The target was a protein from the PVC group of bacteria that contains a co-chaperone DjlA N-terminal domain, and the sequence used may be just one domain of it. Its binding site was mostly helical, with an adjoining loop, and mixed acidic side chains with hydrophobic ones.

Target sequence: MTHVKNLSSDQKKCHLRNLTALAMKDGKLAQSERDLLEVIAREWGFSQKEMDAVAAHPNTIEFKIPGDPDARFHMLYDFIEMMIIDGELKNVERELCEAMTERLGFPQTAIRTIINGILEGNRNLSDPDDIRAGLRRKILGH

Starting binder, a nanobody (VHH) of 113 residues: DVQLQASGGGSVQAGGSLRLSCVASQNISRFRFMGWYRQVPGSQRERVALISKRPSIYAGSVEGRFTISRDNAKNSIYLQMNNLKPEDSAVYYCRALVGGIYWGQGTQVTVSS

Structure prediction before any mutation:
Amino acid sequence: MTHVKNLSSDQKKCHLRNLTALAMKDGKLAQSERDLLEVIAREWGFSQKEMDAVAAHPNTIEFKIPGDPDARFHMLYDFIEMMIIDGELKNVERELCEAMTERLGFPQTAIRTIINGILEGNRNLSDPDDIRAGLRRKILGH
Amino acid sequence: DVQLQASGGGSVQAGGSLRLSCVASQNISRFRFMGWYRQVPGSQRERVALISKRPSIYAGSVEGRFTISRDNAKNSIYLQMNNLKPEDSAVYYCRALVGGIYWGQGTQVTVSS
Repeated sequence: MTHVKNLSSDQKKCHLRNLTALAMKDGKLAQSERDLLEVIAREWGFSQKEMDAVAAHPNTIEFKIPGDPDARFHMLYDFIEMMIIDGELKNVERELCEAMTERLGFPQTAIRTIINGILEGNRNLSDPDDIRAGLRRKILGH
Repeated sequence: DVQLQASGGGSVQAGGSLRLSCVASQNISRFRFMGWYRQVPGSQRERVALISKRPSIYAGSVEGRFTISRDNAKNSIYLQMNNLKPEDSAVYYCRALVGGIYWGQGTQVTVSS
């Protein structure tokens, strides 16, 4: 989580808002998506109270994406992990993923690379932190 | 493939304690998260507690009474349930996210008034 420690509170809240919106795309959170959202939010340092506040008042959250590409990669990784938790990528999810990928400043080829890396790493029971770090190196070149 | 084996359920009077165990067939130190869920007939499964590398997450109704823990050497997680109430009666399931979502078989907890 080194890359997220230097982010402002507003940048972190923006990420949480975006993940919450993805999880509620049909107006309802599936249990798997809710559980993963809360795990990710705790990794970003949010309490349950802060998570509830963001979910209740998303319109108060300013759009703020970090300049640091490592932090932006982490945001993209979390977004894709949430999207594929149920194992199937639908057209609506692809459109949302393509938009977020562009907004975070990554080529569209990053989507398939990250999806395949997560699926392969999970099948091999790799440490989730190692999966993300390996994909970061592959996509950012360092 | 991951198999999860839950155990430790039983009958207890209100105010009593039980400890549930869940053993995984694989190294749990690499799992994204594990957790305990419970289900009353006719209802959806309800999250009780989650454990990952960060502080554990609890349902509000059990916070302060239940404690989730893990033992990586035994590939196990546990749920210590104290001050049990009749509304805690349910079938309890363990769950893991590790490349897919895996569920254990349930273990019945019954709390009498």

Residues were numbered sequentially along each chain, without an antibody numbering scheme. Nothing was measured in a laboratory: the structures were predicted, and each effect was judged from the computed interface.

In the starting model, the binder's R32 in CDR1 formed salt bridges with target E43 and E81, while neighboring F33 lay against target D35, L36 and V39. Target D35 also met the binder's framework residues Y37 and R47, along with R95 in CDR3. From CDR2, K53 paired with D127 and D129 in the target's loop. Each variant was compared with the working design, the best one up to that point.

The variant with R30N in CDR1 and L50K in CDR2 was strongly disfavored by the calculation. Binder R30 had rested on target L125, and L50 on target D35, but the variant could not be placed reliably on the target. Lysine might seem a natural partner for an aspartate, yet D35 already had the binder's R47 and R95, so another positive charge may have been surplus. The shortening of residue 30 could also have been responsible.

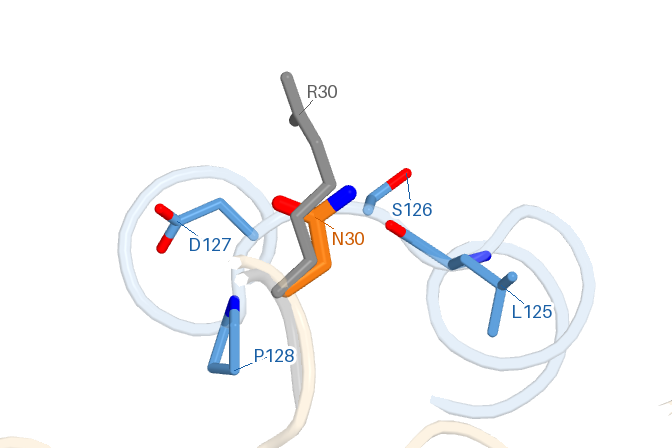
R30N near target L125, S126, D127 and P128, with the variant laid onto the earlier design's pose, the old side chain in gray, the new one in orange and target residues in blue. These views use one predicted model apiece and draw its polar contacts as dashes; the text counts only contacts that most of the models share.

L50Y on its own underperformed in silico by a wide margin. Where leucine had fitted against target D35, tyrosine left the model without a dependable binding arrangement. The aromatic ring was plausibly too bulky for this spot against the helix. The starting sequence remained the working design.

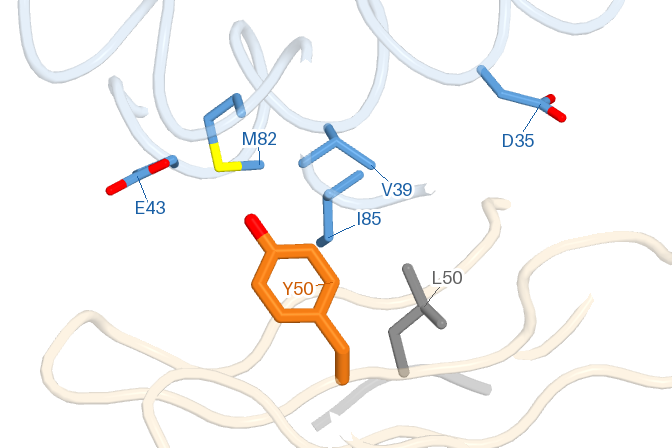
L50Y with target D35, V39, E43, M82 and I85.

R54V, in CDR2, was strongly favored by the calculation and became the working design. Valine touched the same target residues as arginine had, R42 and E43, and elsewhere the binder's R30 gained a hydrogen bond to the backbone of target L125. The arginine had made no salt bridge in this pose, so a compact side chain may have served just as well locally. These small contact changes did not account for the size of the gain.

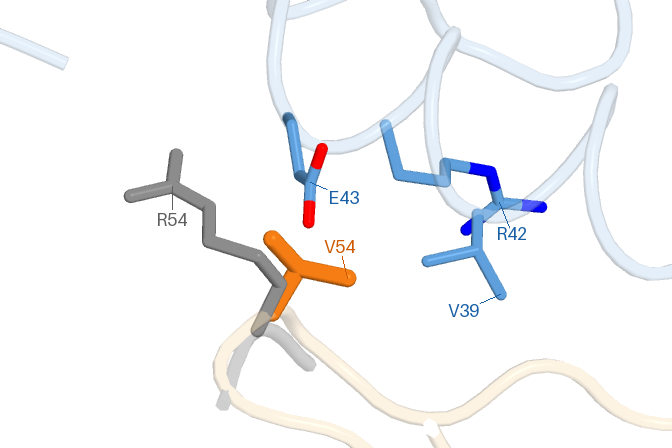
R54V with target V39, R42 and E43.

Mutating the same position again, V54Y, made no appreciable difference in silico. Tyrosine still lay against target R42 and E43. Binder P55 settled against R42, while binder R30 lost its hydrogen bond to target L125 and picked up contact with D127. Position 54 apparently had room for a large ring but gained nothing from it, and valine was kept.

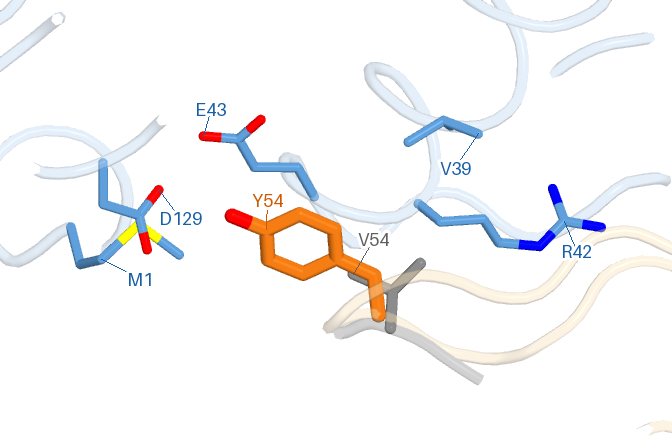
V54Y with target M1, V39, R42, E43 and D129.

The pairing of S29N in CDR1 with P55A in CDR2 outperformed the working design in silico, and both mutations were carried forward. Residue 29 stayed peripheral, with asparagine grazing target D127 and P128 where serine had grazed D127. Alanine 55, however, sat against target R42 and E43, whereas proline had only brushed R42. Binder S52 gained a hydrogen bond to E43 and L50 reached target V39, although binder R32 lost contact with target P128 and V54 with R42. Removing the proline may have let CDR2 settle closer to the helix, but neither mutation was tested alone.

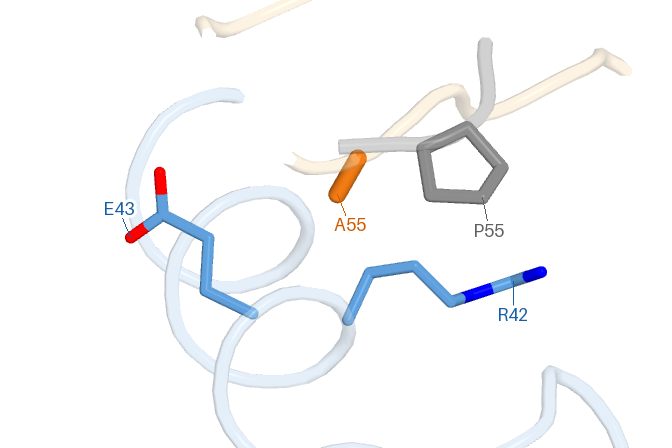
P55A with target R42 and E43.

K53R in CDR2, combined with V98A in CDR3, was heavily disfavored by the calculation. The lysine's salt bridges to target D127 and D129 disappeared, and arginine only skimmed E43. Alanine 98 gave up valine's contact with target L125 and hardly reached N122. The binder shifted on the target, separating its F33 from target L36 and its A55 from E43. Keeping the positive charge had not preserved the pairing, though the smaller residue at 98 may equally have started the shift.

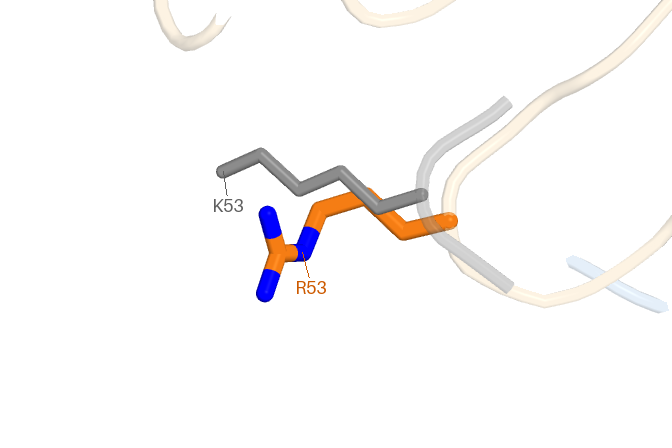
K53R, with the old binder laid onto the new pose and no target residue near enough to be drawn.

A variant carrying S52I and V98T fell far below the working design in silico. No trustworthy complex was predicted. Isoleucine could not supply the hydroxyl that S52 had offered to target E43, and threonine put a polar group where valine had met target L125. Either mismatch could have been costly, and both mutations were dropped.

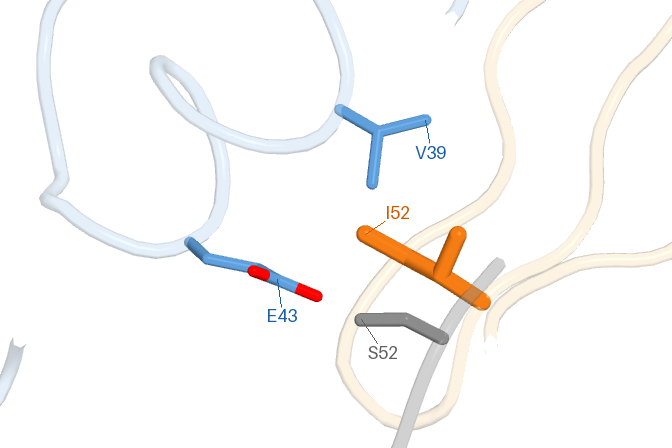
S52I with target V39 and E43.

The calculation was indifferent to S56Q in CDR2. Both serine and glutamine made only glancing contact with target R42, and the neighboring binder A55 lost its contact with target E43. The longer side chain found no new partner, so serine stayed.

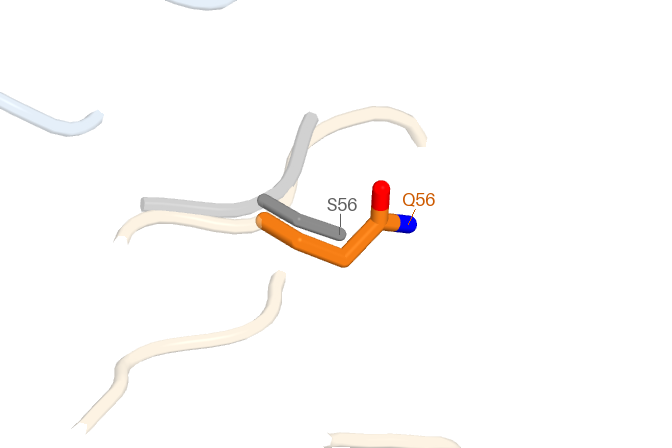
S56Q, with no target residue close enough to be drawn.

R32I together with S52N was strongly disfavored by the calculation. The prediction no longer settled on a convincing pose. Binder R32 had lain against target L36 and E81 while bridging the charges of E43 and E81, a job that a short hydrocarbon side chain could not do. That loss was a likely cause, but asparagine at 52 may also have disturbed the hydrogen bond to target E43.

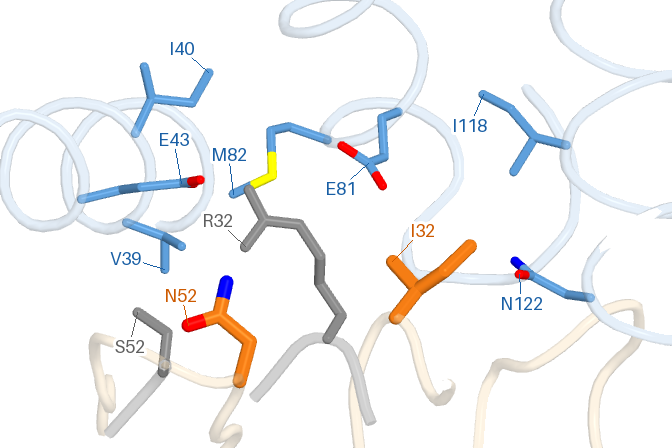
R32I and S52N with target V39, I40, E43, E81, M82, I118 and N122.

The combination of R32K with L97W in CDR3 also underperformed markedly in silico. Lysine kept the salt bridges to target E43 and E81 and the contact with L36, but it no longer packed against E81, and its charge came close to target R132. Tryptophan touched target I85, as leucine had. Meanwhile CDR2 loosened, with binder L50 leaving target V39 and both S52 and A55 losing their interactions with E43. The salt bridges were evidently not enough, and either lysine's different shape or tryptophan's bulk may have upset the fit.

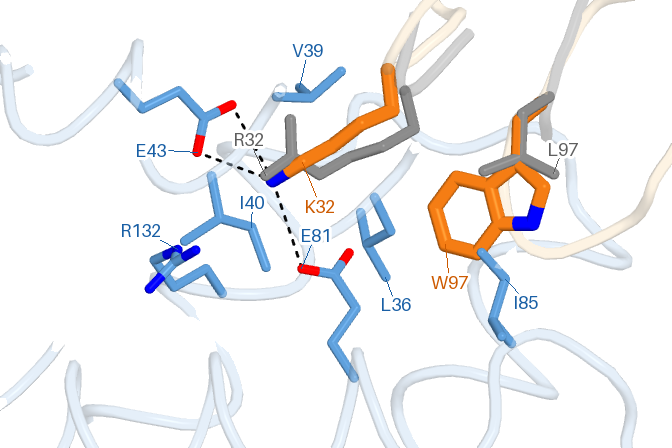
R32K and L97W with target L36, V39, I40, E43, E81, I85 and R132.

I57V in CDR2 plus G99Y in CDR3 was favored by the calculation, and this variant became the working design. Valine 57 retained isoleucine's contacts with target E38, V39 and R42. Glycine 99 had scarcely reached target N122, whereas tyrosine lay against E81, I84, I85, I118 and N122 and hydrogen bonded to E81. This surface suited a tyrosine, with hydrophobic residues for the ring and a carboxylate for a polar partner.

Binder R30 also exchanged its hydrogen bond to the target's L125 backbone for bonds to N122, including its backbone. On the other side of the balance, binder R47 lost its salt bridge to target D35, and binder R32 came near the like charge of target R132. The new contacts pointed to tyrosine as the source of the gain, although it was not tested apart from I57V.

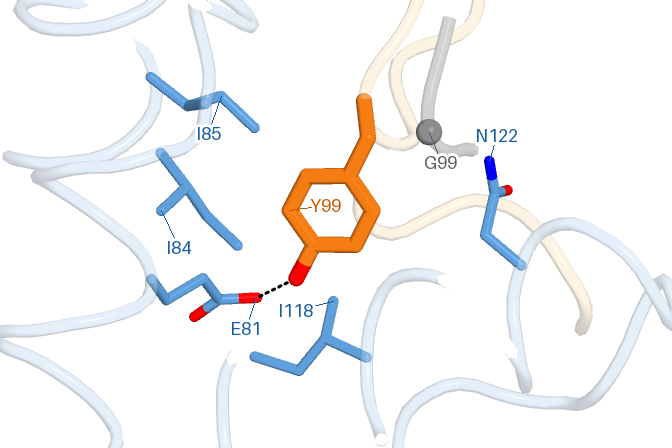
G99Y with target E81, I84, I85, I118 and N122.

V54R with S56T came out level with the working design in silico. Valine 54 had touched target E43, while the restored arginine also reached M1 and formed salt bridges with E43 and D129. Threonine 56 brushed target R42 just as serine had. The added charge pairs brought no computed benefit, and neither mutation was kept.

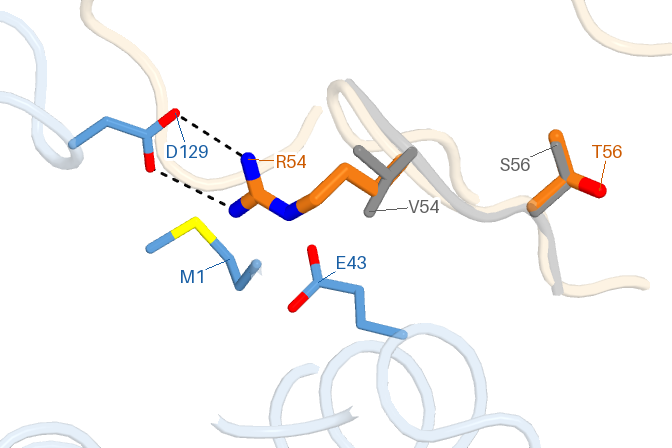
V54R and S56T with target M1, E43 and D129.

F31Y, in CDR1, was neither favored nor disfavored by the calculation. Either ring only grazed target P128, and the added hydroxyl found no partner on the target. Phenylalanine was retained.

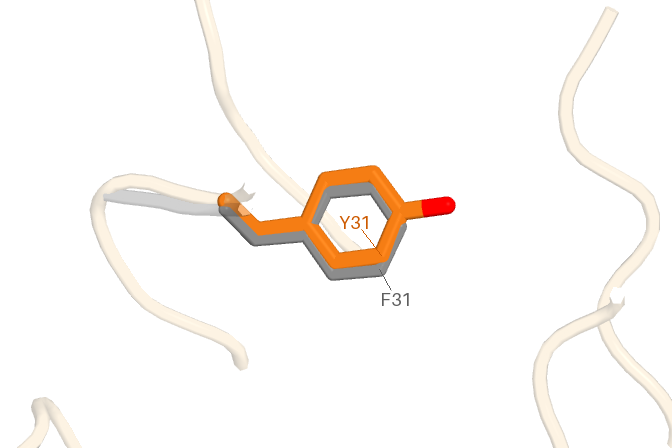
F31Y, with no target residue within drawing range.

Tested alone, S56T left the computed outcome essentially unchanged and was not adopted. Its contact with target R42 stayed marginal. Serine, glutamine and threonine had now all behaved alike here, as would be expected at the rim of an interface.

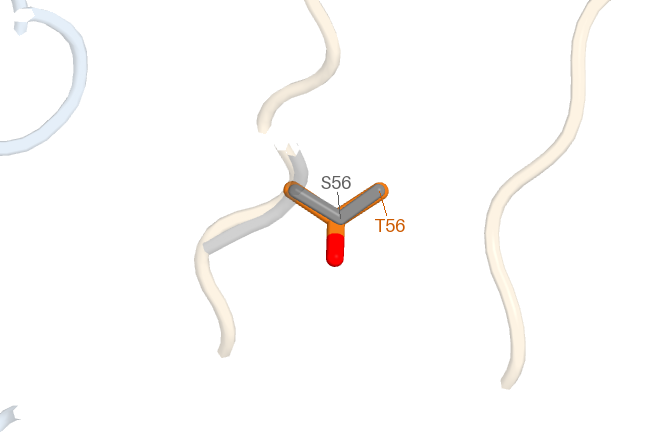
S56T, with no target residue near enough to appear.

V54R by itself was likewise neutral in silico, so valine stayed. Arginine again added contact with target M1 and salt bridges to E43 and D129, perhaps worth little because exposed charges already interact well with water. Since replacing this arginine had helped greatly in the starting design, the effect of position 54 seemed to depend on the surrounding sequence and pose.

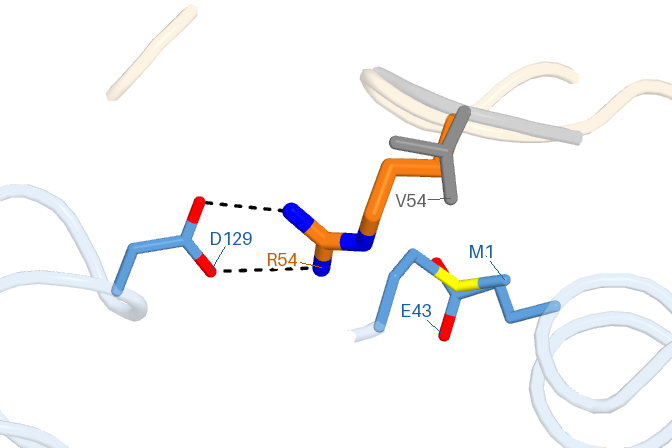
V54R with target M1, E43 and D129.

L50I paired with Y99D was sharply disfavored by the calculation. Isoleucine preserved leucine's contacts with target D35 and V39. Aspartate 99 touched only target N122, losing the tyrosine's packing on E81, I84, I85 and I118 and its hydrogen bond to E81. Binder R30 also lost a hydrogen bond to N122. A restored salt bridge from binder R47 to target D35 and a new backbone hydrogen bond from binder S56 to target R42 did not compensate. A short, negative side chain beside isoleucines and a glutamate was the likelier problem, though L50I could have contributed.

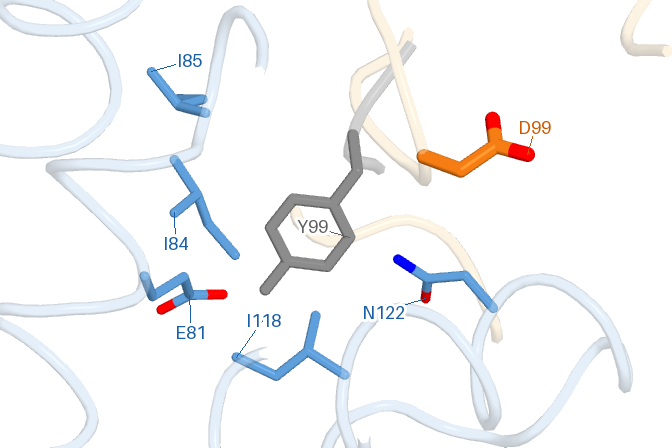
Y99D with target E81, I84, I85, I118 and N122.

The best design overall carried S29N, R54V, P55A, I57V and G99Y. It far outperformed the start in silico, and its interface was predicted with confidence.

Final sequence: DVQLQASGGGSVQAGGSLRLSCVASQNINRFRFMGWYRQVPGSQRERVALISKVASVYAGSVEGRFTISRDNAKNSIYLQMNNLKPEDSAVYYCRALVYGIYWGQGTQVTVSS

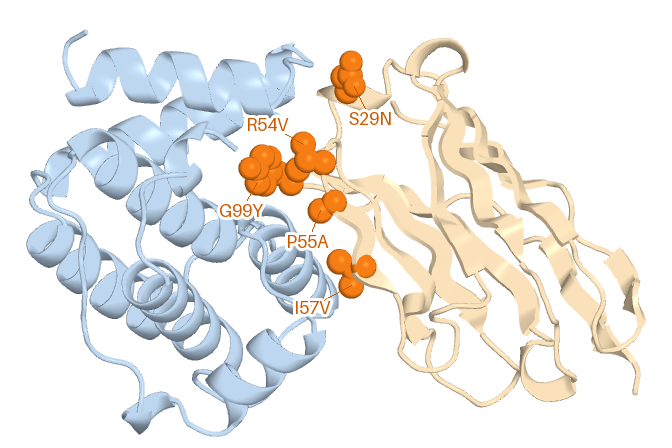
The whole final complex, with the target in pale blue, the binder in pale orange and the side chains that differ from the start as orange spheres.

Taken together, the predictions favored a binder that met this target's acidic residues with well-placed positive and polar groups. Binder R32 spanned target E43 and E81, K53 paired with D127 and D129, and R47 with E38. The binder's Y37 and R95 held target D35, its small S52 hydrogen bonded to E43, and its R30 engaged N122 and L125. Several of these positions, including 33, 37, 47 and 95, were never mutated, so their importance rested on modelled contacts alone.

The favored designs also covered the target's hydrophobic surface, with binder F33 and L50 over target V39, L97 on I85, and a tyrosine at 99 across I84, I85 and I118. Compact side chains at binder positions 54, 55 and 57 were sufficient along the helix bearing target R42 and E43, while 31 and 56 tolerated the replacements tried, and extra salt bridges from 54 added nothing.

The clearest thing to avoid was a bulky aromatic residue at binder position 50. With less certainty, because these mutations came in pairs, the predictions also argued against an acidic residue at 99, a larger one at 52 or 97, a smaller or more polar one at 98, and replacing R30, R32 or K53, even by another positive residue in the case of the latter two.